# Substitutions in a minibinder against a fibronectin type III-like protein

The target is a fibronectin type III-like domain-containing protein from Actinomycetes.

Target sequence: MGYRWYTDPTANVNGYKPLYPFGFGLSYTTFRYSGLHVKNAKDGGLDVRFTVENTGKKDGADSPQVYIGASPDLAVPTYDANGIVTGGFQQSAQKLVQFDHIQLAAGQSKTETLHVDRQQVSAWDTIGQKWVIGSGDRTISLGASSEELVLSVTRKVR

Starting binder sequence: QRLMSLFEALSPEERDLFMELARGPMRRFARQPGEPTEADVRELMAELLSIFEVFFERRRRAQ

Modelled complex:
Amino acid sequence: MGYRWYTDPTANVNGYKPLYPFGFGLSYTTFRYSGLHVKNAKDGGLDVRFTVENTGKKDGADSPQVYIGASPDLAVPTYDANGIVTGGFQQSAQKLVQFDHIQLAAGQSKTETLHVDRQQVSAWDTIGQKWVIGSGDRTISLGASSEELVLSVTRKVR
Amino acid sequence: QRLMSLFEALSPEERDLFMELARGPMRRFARQPGEPTEADVRELMAELLSIFEVFFERRRRAQ
């Protein structure tokens, strides 16, 4: 099933403490995402639309997260022996660009539209010292965390 | 140090949400075997800074 989103209690076997216990953020229900649609915004950013459904039997809150992948046409950074950057474009392979926090009653759905600012999808040109937008296809992903991304679409940023 | 200053600038509600958003990056970092590399640390810092960027952009847009 591709619509269960809360943590697997058996996943933590690496010996590290969990990053945090959520008091408020804990969910005792399940959520499903659908309808991921992305369009270019008039300001040069992106508008991201999706639907969240509480598929469980209890009211709960969810924090859907939107990530963008790197522009594949932009070269990765290079460094000299002292760790000083010598070229390339700084961008993450997966970068958080928006999130929501939404309360839904059991069985309730809601469609959201989130705006992603143009600078958040830009890469830093280390030589030119400016923000740039690459020409490559970008993967826009939606999920409950950076490790629980469940929907994606591909879009060029104009 | 820089991350702590940014975190202290968040409201209590924003701090709770930050911790929720940071769960994925921190788990991935914690699961790395052995000592963290310089690249591992740079990636984590970039991921955490992107979370702060979202909060500050939302504040800017609300004005």
């Amino acid at each position: 099933m591709g619509y269960r989103w809360y943590t697997d209690p058996t996943a933590n076997v690496n010996g590290y403490k969990p990053l945090y216990p959520f008091g408020f953020g804990l969910s005792y229900t399940t959520f499903r995402y659908s309808g991921l649609h992305v369009k270019n915004a008039k300001d040069g950013g992106l508008d991201v639309r999706f639907t969240v459904e509480n598929t469980g039997k209890k009211d709960g809150a969810d924090s859907p997260q939107v990530y963008i992948g790197a522009s594949p046409d932009l070269a990765v950074p290079t460094y000299d022996a002292n760790g000083i950057v010598t070229g390339g474009f700084q961008q993450s392979a997966q970068k958080l660009v928006q999130f929501d926090h939404i309360q839904l009653a059991a069985g309730q759905s809601k469609t959201e539209t989130l705006h992603v600012d143009r600078q958040q999808v830009s890469a830093w040109d280390t030589i030119g010292q400016k923000w740039v937008i690459g020409s490559g296809d970008r993967t826009i992903s939606l999920g409950a965390s950076s490790e629980e991304l469940v929907l994606s679409v591909t879009r060029k940023v104009r | 140090q820089r991350l702590m200053s940014l975190f202290e600038a968040l409201s209590p509600e924003e701090r709770d949400l930050f911790m929720e958003l940071a769960r994925g990056p921190m788990r991935r970092f914690a699961r790395q075997p052995g000592e963290p590399t310089e690249a591992d640390v740079r990636e984590l810092m970039a991921e955490l800074l992107s979370i702060f960027e979202v909060f500050f952009e939302r504040r800017r847009r609300a004005q």

All structures and binding effects described here are computed predictions, not laboratory measurements.

## L to R at position 21, E to G at position 53

Given these substitutions, the model expects greatly diminished binding relative to the starting design, our first baseline. Binder L21 packs against target Q65, L96 and F99, while binder E53 forms a salt bridge with target K95. The candidate cannot be placed reliably. Arginine puts charge at a largely hydrophobic contact, and glycine removes the bridge and favors helices poorly, so either could be responsible.

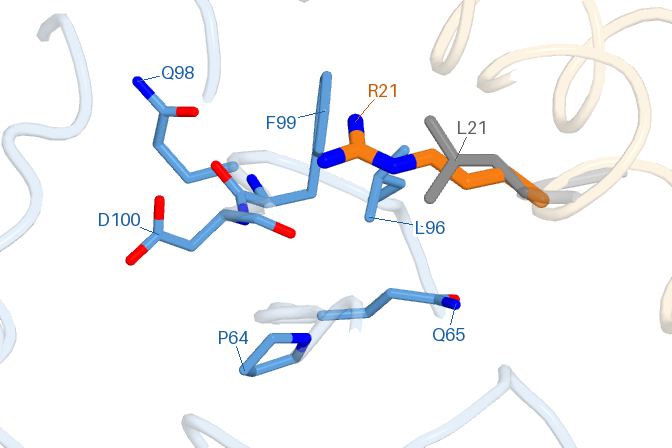
L to R at position 21, overlaid on the baseline pose near target Q65, L96 and F99, with the old side chain gray, the new orange and target residues blue. Each close-up shows one of several predicted models, with close polar atoms joined by dashes; the text goes by what most predictions agree on, which may be fewer bonds.

## A to D at position 30, I to L at position 51

With this pair in place, the binder is predicted to underperform the baseline, and its pose is uncertain. Binder A30 has no lasting target contact, whereas I51 rests on target L96. Leucine's different branching may fit there less well, or aspartate may disturb the binder's fold.

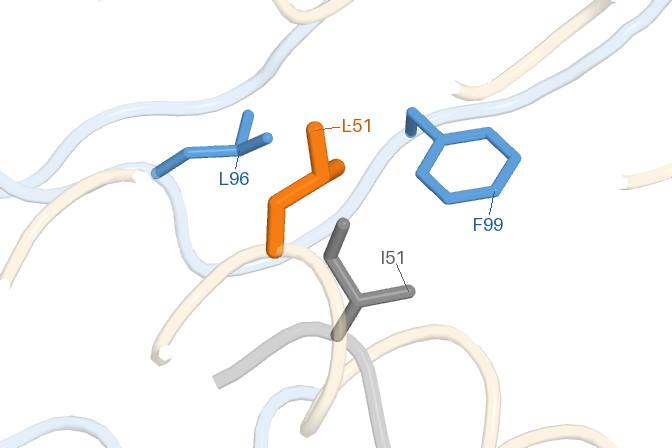
I to L at position 51, near target L96 and F99.

## G to I at position 24, F to A at position 29

The predicted binding verdict is much worse, with no dependable pose. Binder G24 grazes target S146 and E147, so isoleucine might crowd them. Binder F29 makes no persistent target contact, but removing its ring could loosen the binder's own packing.

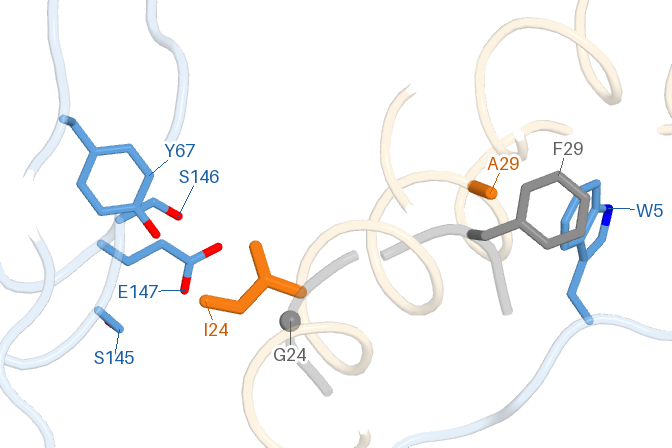
G to I at position 24 and F to A at position 29, with target S145, S146 and E147.

## R to T at position 27, E to Q at position 53

These substitutions leave the complex's predicted stability about unchanged, and the baseline stays. As the pose shifts, binder position 27 loses its contact with target E147, and the salt bridge to E147 passes from binder R31 to R28. Binder Q53 trades the salt bridge with target K95 for hydrogen bonds to K95 and Q120. The replacement contacts may offset the losses.

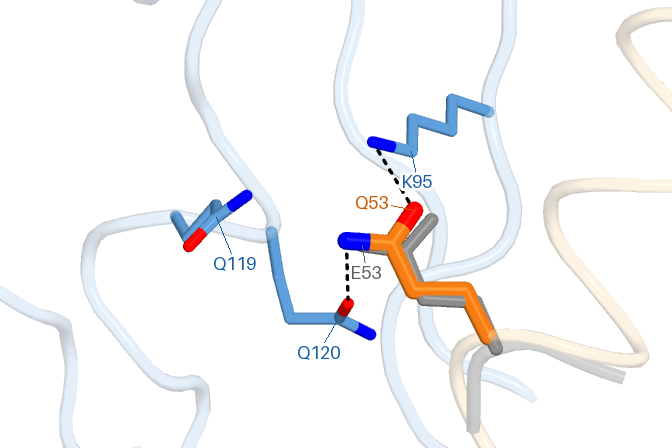
E to Q at position 53, near target K95 and Q120.

## E to W at position 20, R to F at position 42

If both are made, predicted binding is poorer and the binder's placement becomes unclear. In the baseline, binder E20 hydrogen-bonds to target S63 and binder R42 lies against target Y79. Bulky rings may suit these sites less well than flexible, charged side chains.

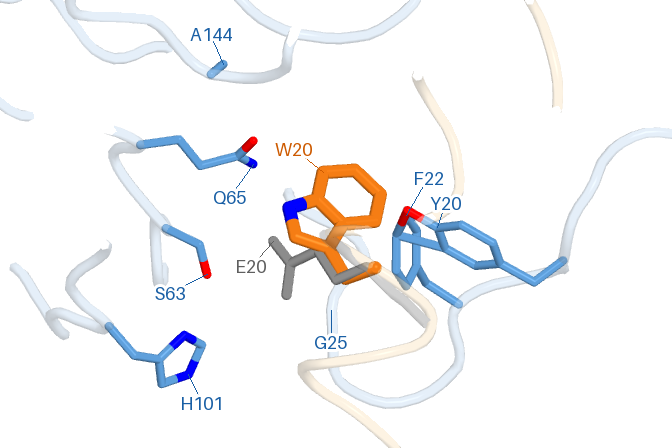
E to W at position 20, overlaid on the baseline pose near target Y20, S63 and H101.

## E to Q at position 47, E to R at position 57

Given this pair, the model expects improved binding, and the candidate becomes the baseline. Binder E57 holds a negative charge close to the likewise negative target D117. In the shifted pose, R57 forms a salt bridge with D117 and also packs against target Q120. Binder position 47 goes from brushing target Q94 to hydrogen-bonding with its backbone. Turning repulsion into attraction is an appealing explanation, but either substitution may contribute.

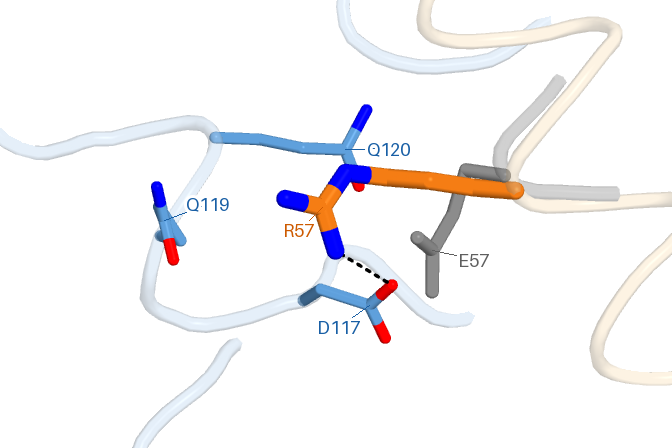
E to R at position 57, near target D117 and Q120.

## I to V at position 51, F to L at position 56

Carrying these smaller side chains, the binder is predicted to fall short of the baseline. Binder V51 still touches target L96, and position 56 has no regular target contact before or after. The contacts do not explain the decline.

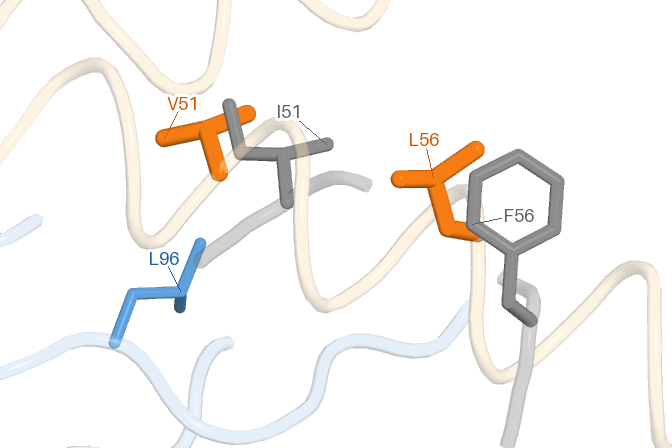
I to V at position 51 and F to L at position 56, with target L96.

## R to H at position 31, V to Q at position 54

Here the computed binding verdict is worse. Binder V54 lies across target L96, V97, Q98 and F99. Glutamine adds a hydrogen bond to the V97 backbone but loses Q98 as the pose moves. Binder position 31 now lacks a stable contact with either side chain, which suggests, without proving, that a polar group suits position 54 poorly.

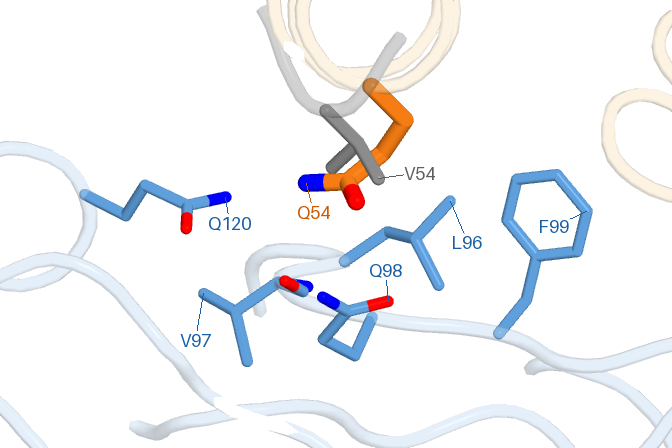
V to Q at position 54, against target L96 through F99.

## F to Y at position 7, L to I at position 17, R to K at position 58

Together these are predicted to stabilize the complex, and all carry forward. Binder L17 touches target H101 in the baseline, while I17 also reaches target F99. Binder K58 preserves arginine's packing on F99 and its hydrogen bonds to target Q98 and the F99 backbone. Binder position 7 remains without a steady contact, and the pose shift separates binder L21 from target L96. Added packing on F99 may help, though no substitution is isolated.

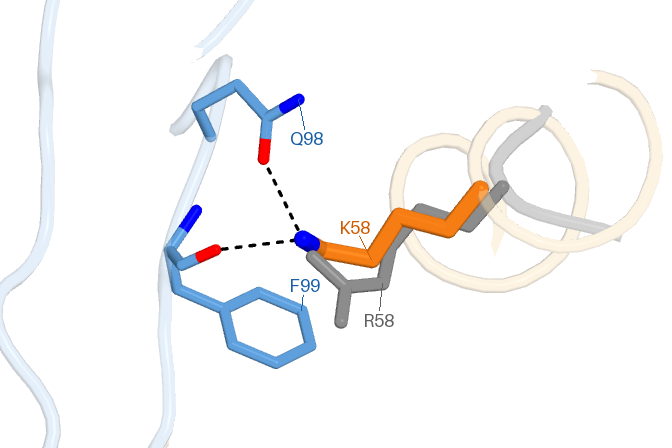
R to K at position 58, near target Q98 and F99.

## E to S at position 43, E to Q at position 53, V to T at position 54

If these are made, binding is likely to be far poorer, and the model settles on no pose. Binder E43 skims target S92 and Q94, E53 pairs with target K95, and V54 covers target L96 through F99. Glutamine at 53 was tolerated in another combination, so suspicion falls more on the other substitutions. Threonine resembles valine in shape but brings a hydroxyl to a hydrophobic contact.

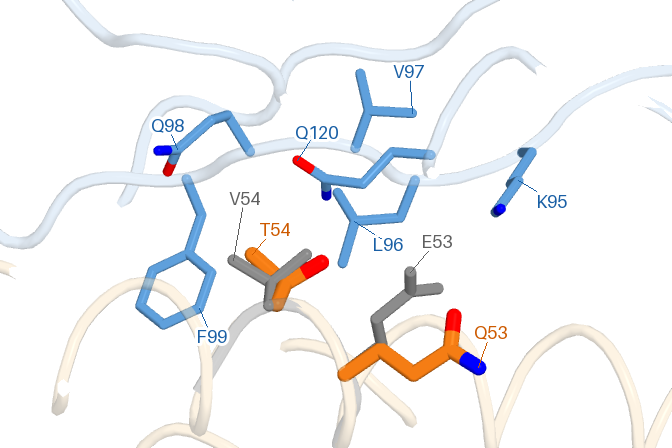
V to T at position 54 and E to Q at position 53, overlaid on the baseline pose along target K95 through F99.

## Q to T at position 47, R to Y at position 61

Given these substitutions, the model expects sharply diminished binding. The pose shifts, and binder T47 loses glutamine's hydrogen bond to the target Q94 backbone. Binder R61 packs on target H115 and forms a salt bridge with target D117, whereas Y61 offers just a hydrogen bond to D117. Losing positive charge beside that aspartate is one plausible cost.

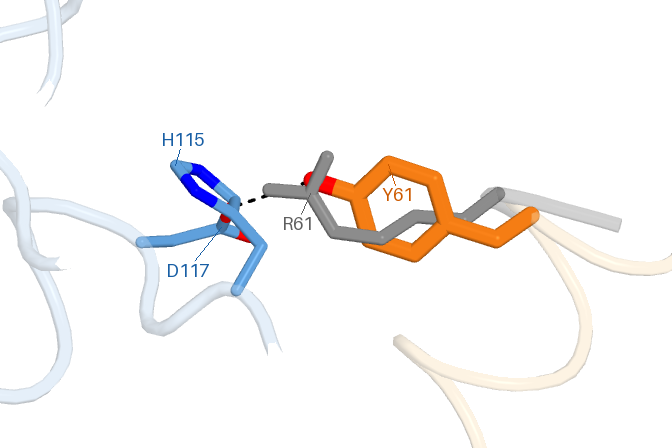
R to Y at position 61, near target H115 and D117, with the old binder overlaid on the new pose.

## Q to N at position 1, F to L at position 55

With these in place, the binder is predicted to outbind the baseline and replaces it. Binder position 1 has no lasting contact either way, and L55 packs on target F99 as phenylalanine did. The pose adjusts, returning binder L21 to target L96. Meanwhile binder I17 leaves target H101, binder V54 leaves target Q98, and binder Q47 loses its hydrogen bond to target Q94. Leucine may let the helices seat better, but these mixed changes give no clear explanation.

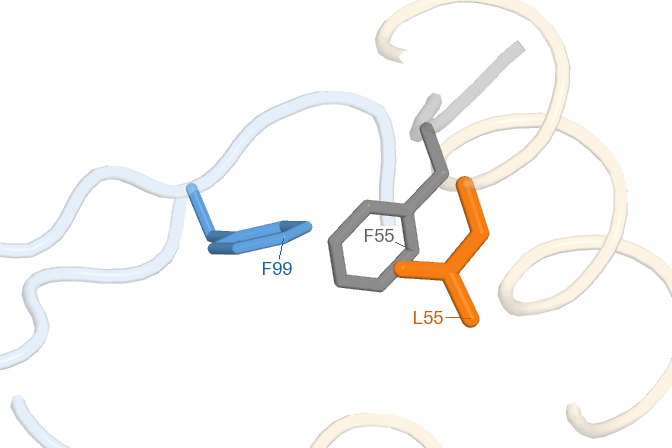
F to L at position 55, beside target F99.

## A to L at position 46

The predicted binding verdict is an improvement, making this the new baseline. Binder A46 scarcely reaches target S92, while leucine packs against both Q91 and S92 in a shifted pose. This substitution is made alone, so it earns the credit. Its longer side chain probably fills space beside this target loop.

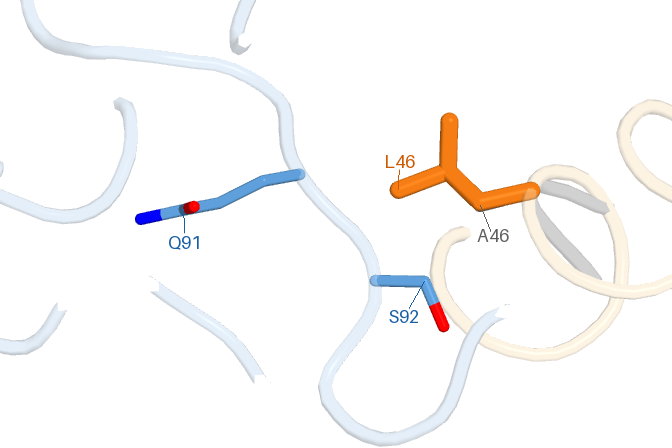
A to L at position 46, near target Q91 and S92.

## G to V at position 24, E to D at position 43

This pair is predicted to destabilize the complex. By now, binder E43 packs on target S92 and A93, hydrogen-bonding to S92 and the A93 backbone. The shorter aspartate only brushes them. Binder V24 presses on target E147, the pose moves, and binder L46 loses target Q91. Lost reach at 43 and crowding at 24 could both matter.

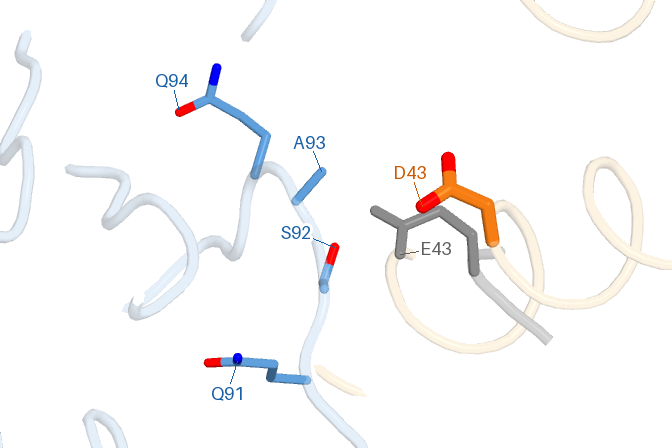
E to D at position 43, beside target Q91 through Q94.

## E to H at position 13

If this substitution is made, predicted binding is comparable, and the baseline is retained. Neither side chain engages the target consistently, which fits the outcome. Binder D16 gains a contact with target P21, without evident benefit.

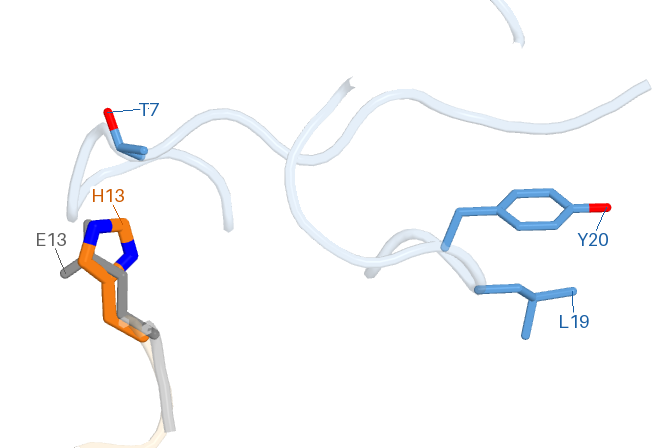
E to H at position 13, with target T7, L19 and Y20.

## G to I at position 24, Q to E at position 47

Given this pair, the model expects diminished binding. Binder I24 packs on target E147, while position 47 loses its faint contact with target S92 and Q94. In the shifted pose, binder R28, L46 and R61 gain contacts with target E147, Q90 and H115, respectively, but binder E43 loses its hydrogen bonds to target S92 and A93. Bulk at 24 may displace the binder, although it is never tested alone.

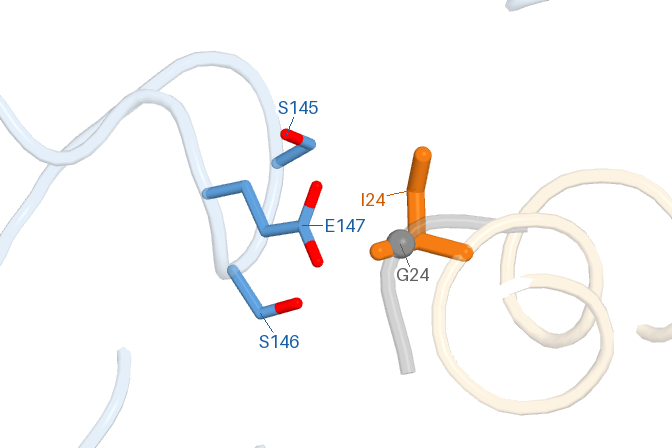
G to I at position 24, near target S145, S146 and E147.

## What the predictions favor

The best design is the baseline reached with A to L at position 46. It also carries N1, Y7, I17, Q47, L55, R57 and K58. Its predicted binding is far better than the starting design's, with a confidently modelled interface.

Final binder sequence: NRLMSLYEALSPEERDIFMELARGPMRRFARQPGEPTEADVRELMLQLLSIFEVLFRKRRRAQ

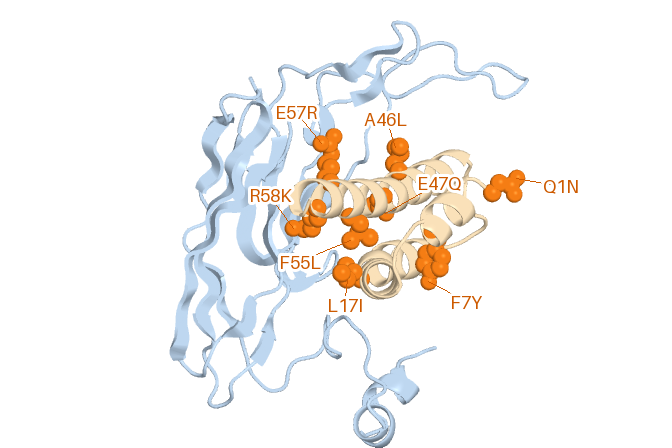
The final complex, with the target pale blue, the binder pale orange and side chains that differ from the start shown as orange spheres.

The predictions favor hydrophobic side chains at binder positions 17, 21, 51, 54 and 55, covering the target's strand surface around L96 and F99. Shape appears to matter, since candidates replacing I51 with leucine or valine both fare worse.

Around this core, they favor complementary charges: binder R57 against target D117, E53 against target K95 (where glutamine can be tolerated) and R27 against target E147. Binder S50 and K58 hydrogen-bond to the target's strand backbone. Beside target Q91 through A93, leucine at 46 supplies packing and glutamate at 43 has the reach for hydrogen bonds. Binder E20 and R42 rest on target F24 and Y79.

The predictions argue against polar or charged groups at 21 and 54, negative charge at 57, a shorter side chain at 43, aromatic rings at 20, 42 and 61, and bulk in place of G24. These cautions are inferences, because each comes from candidates with more than one substitution.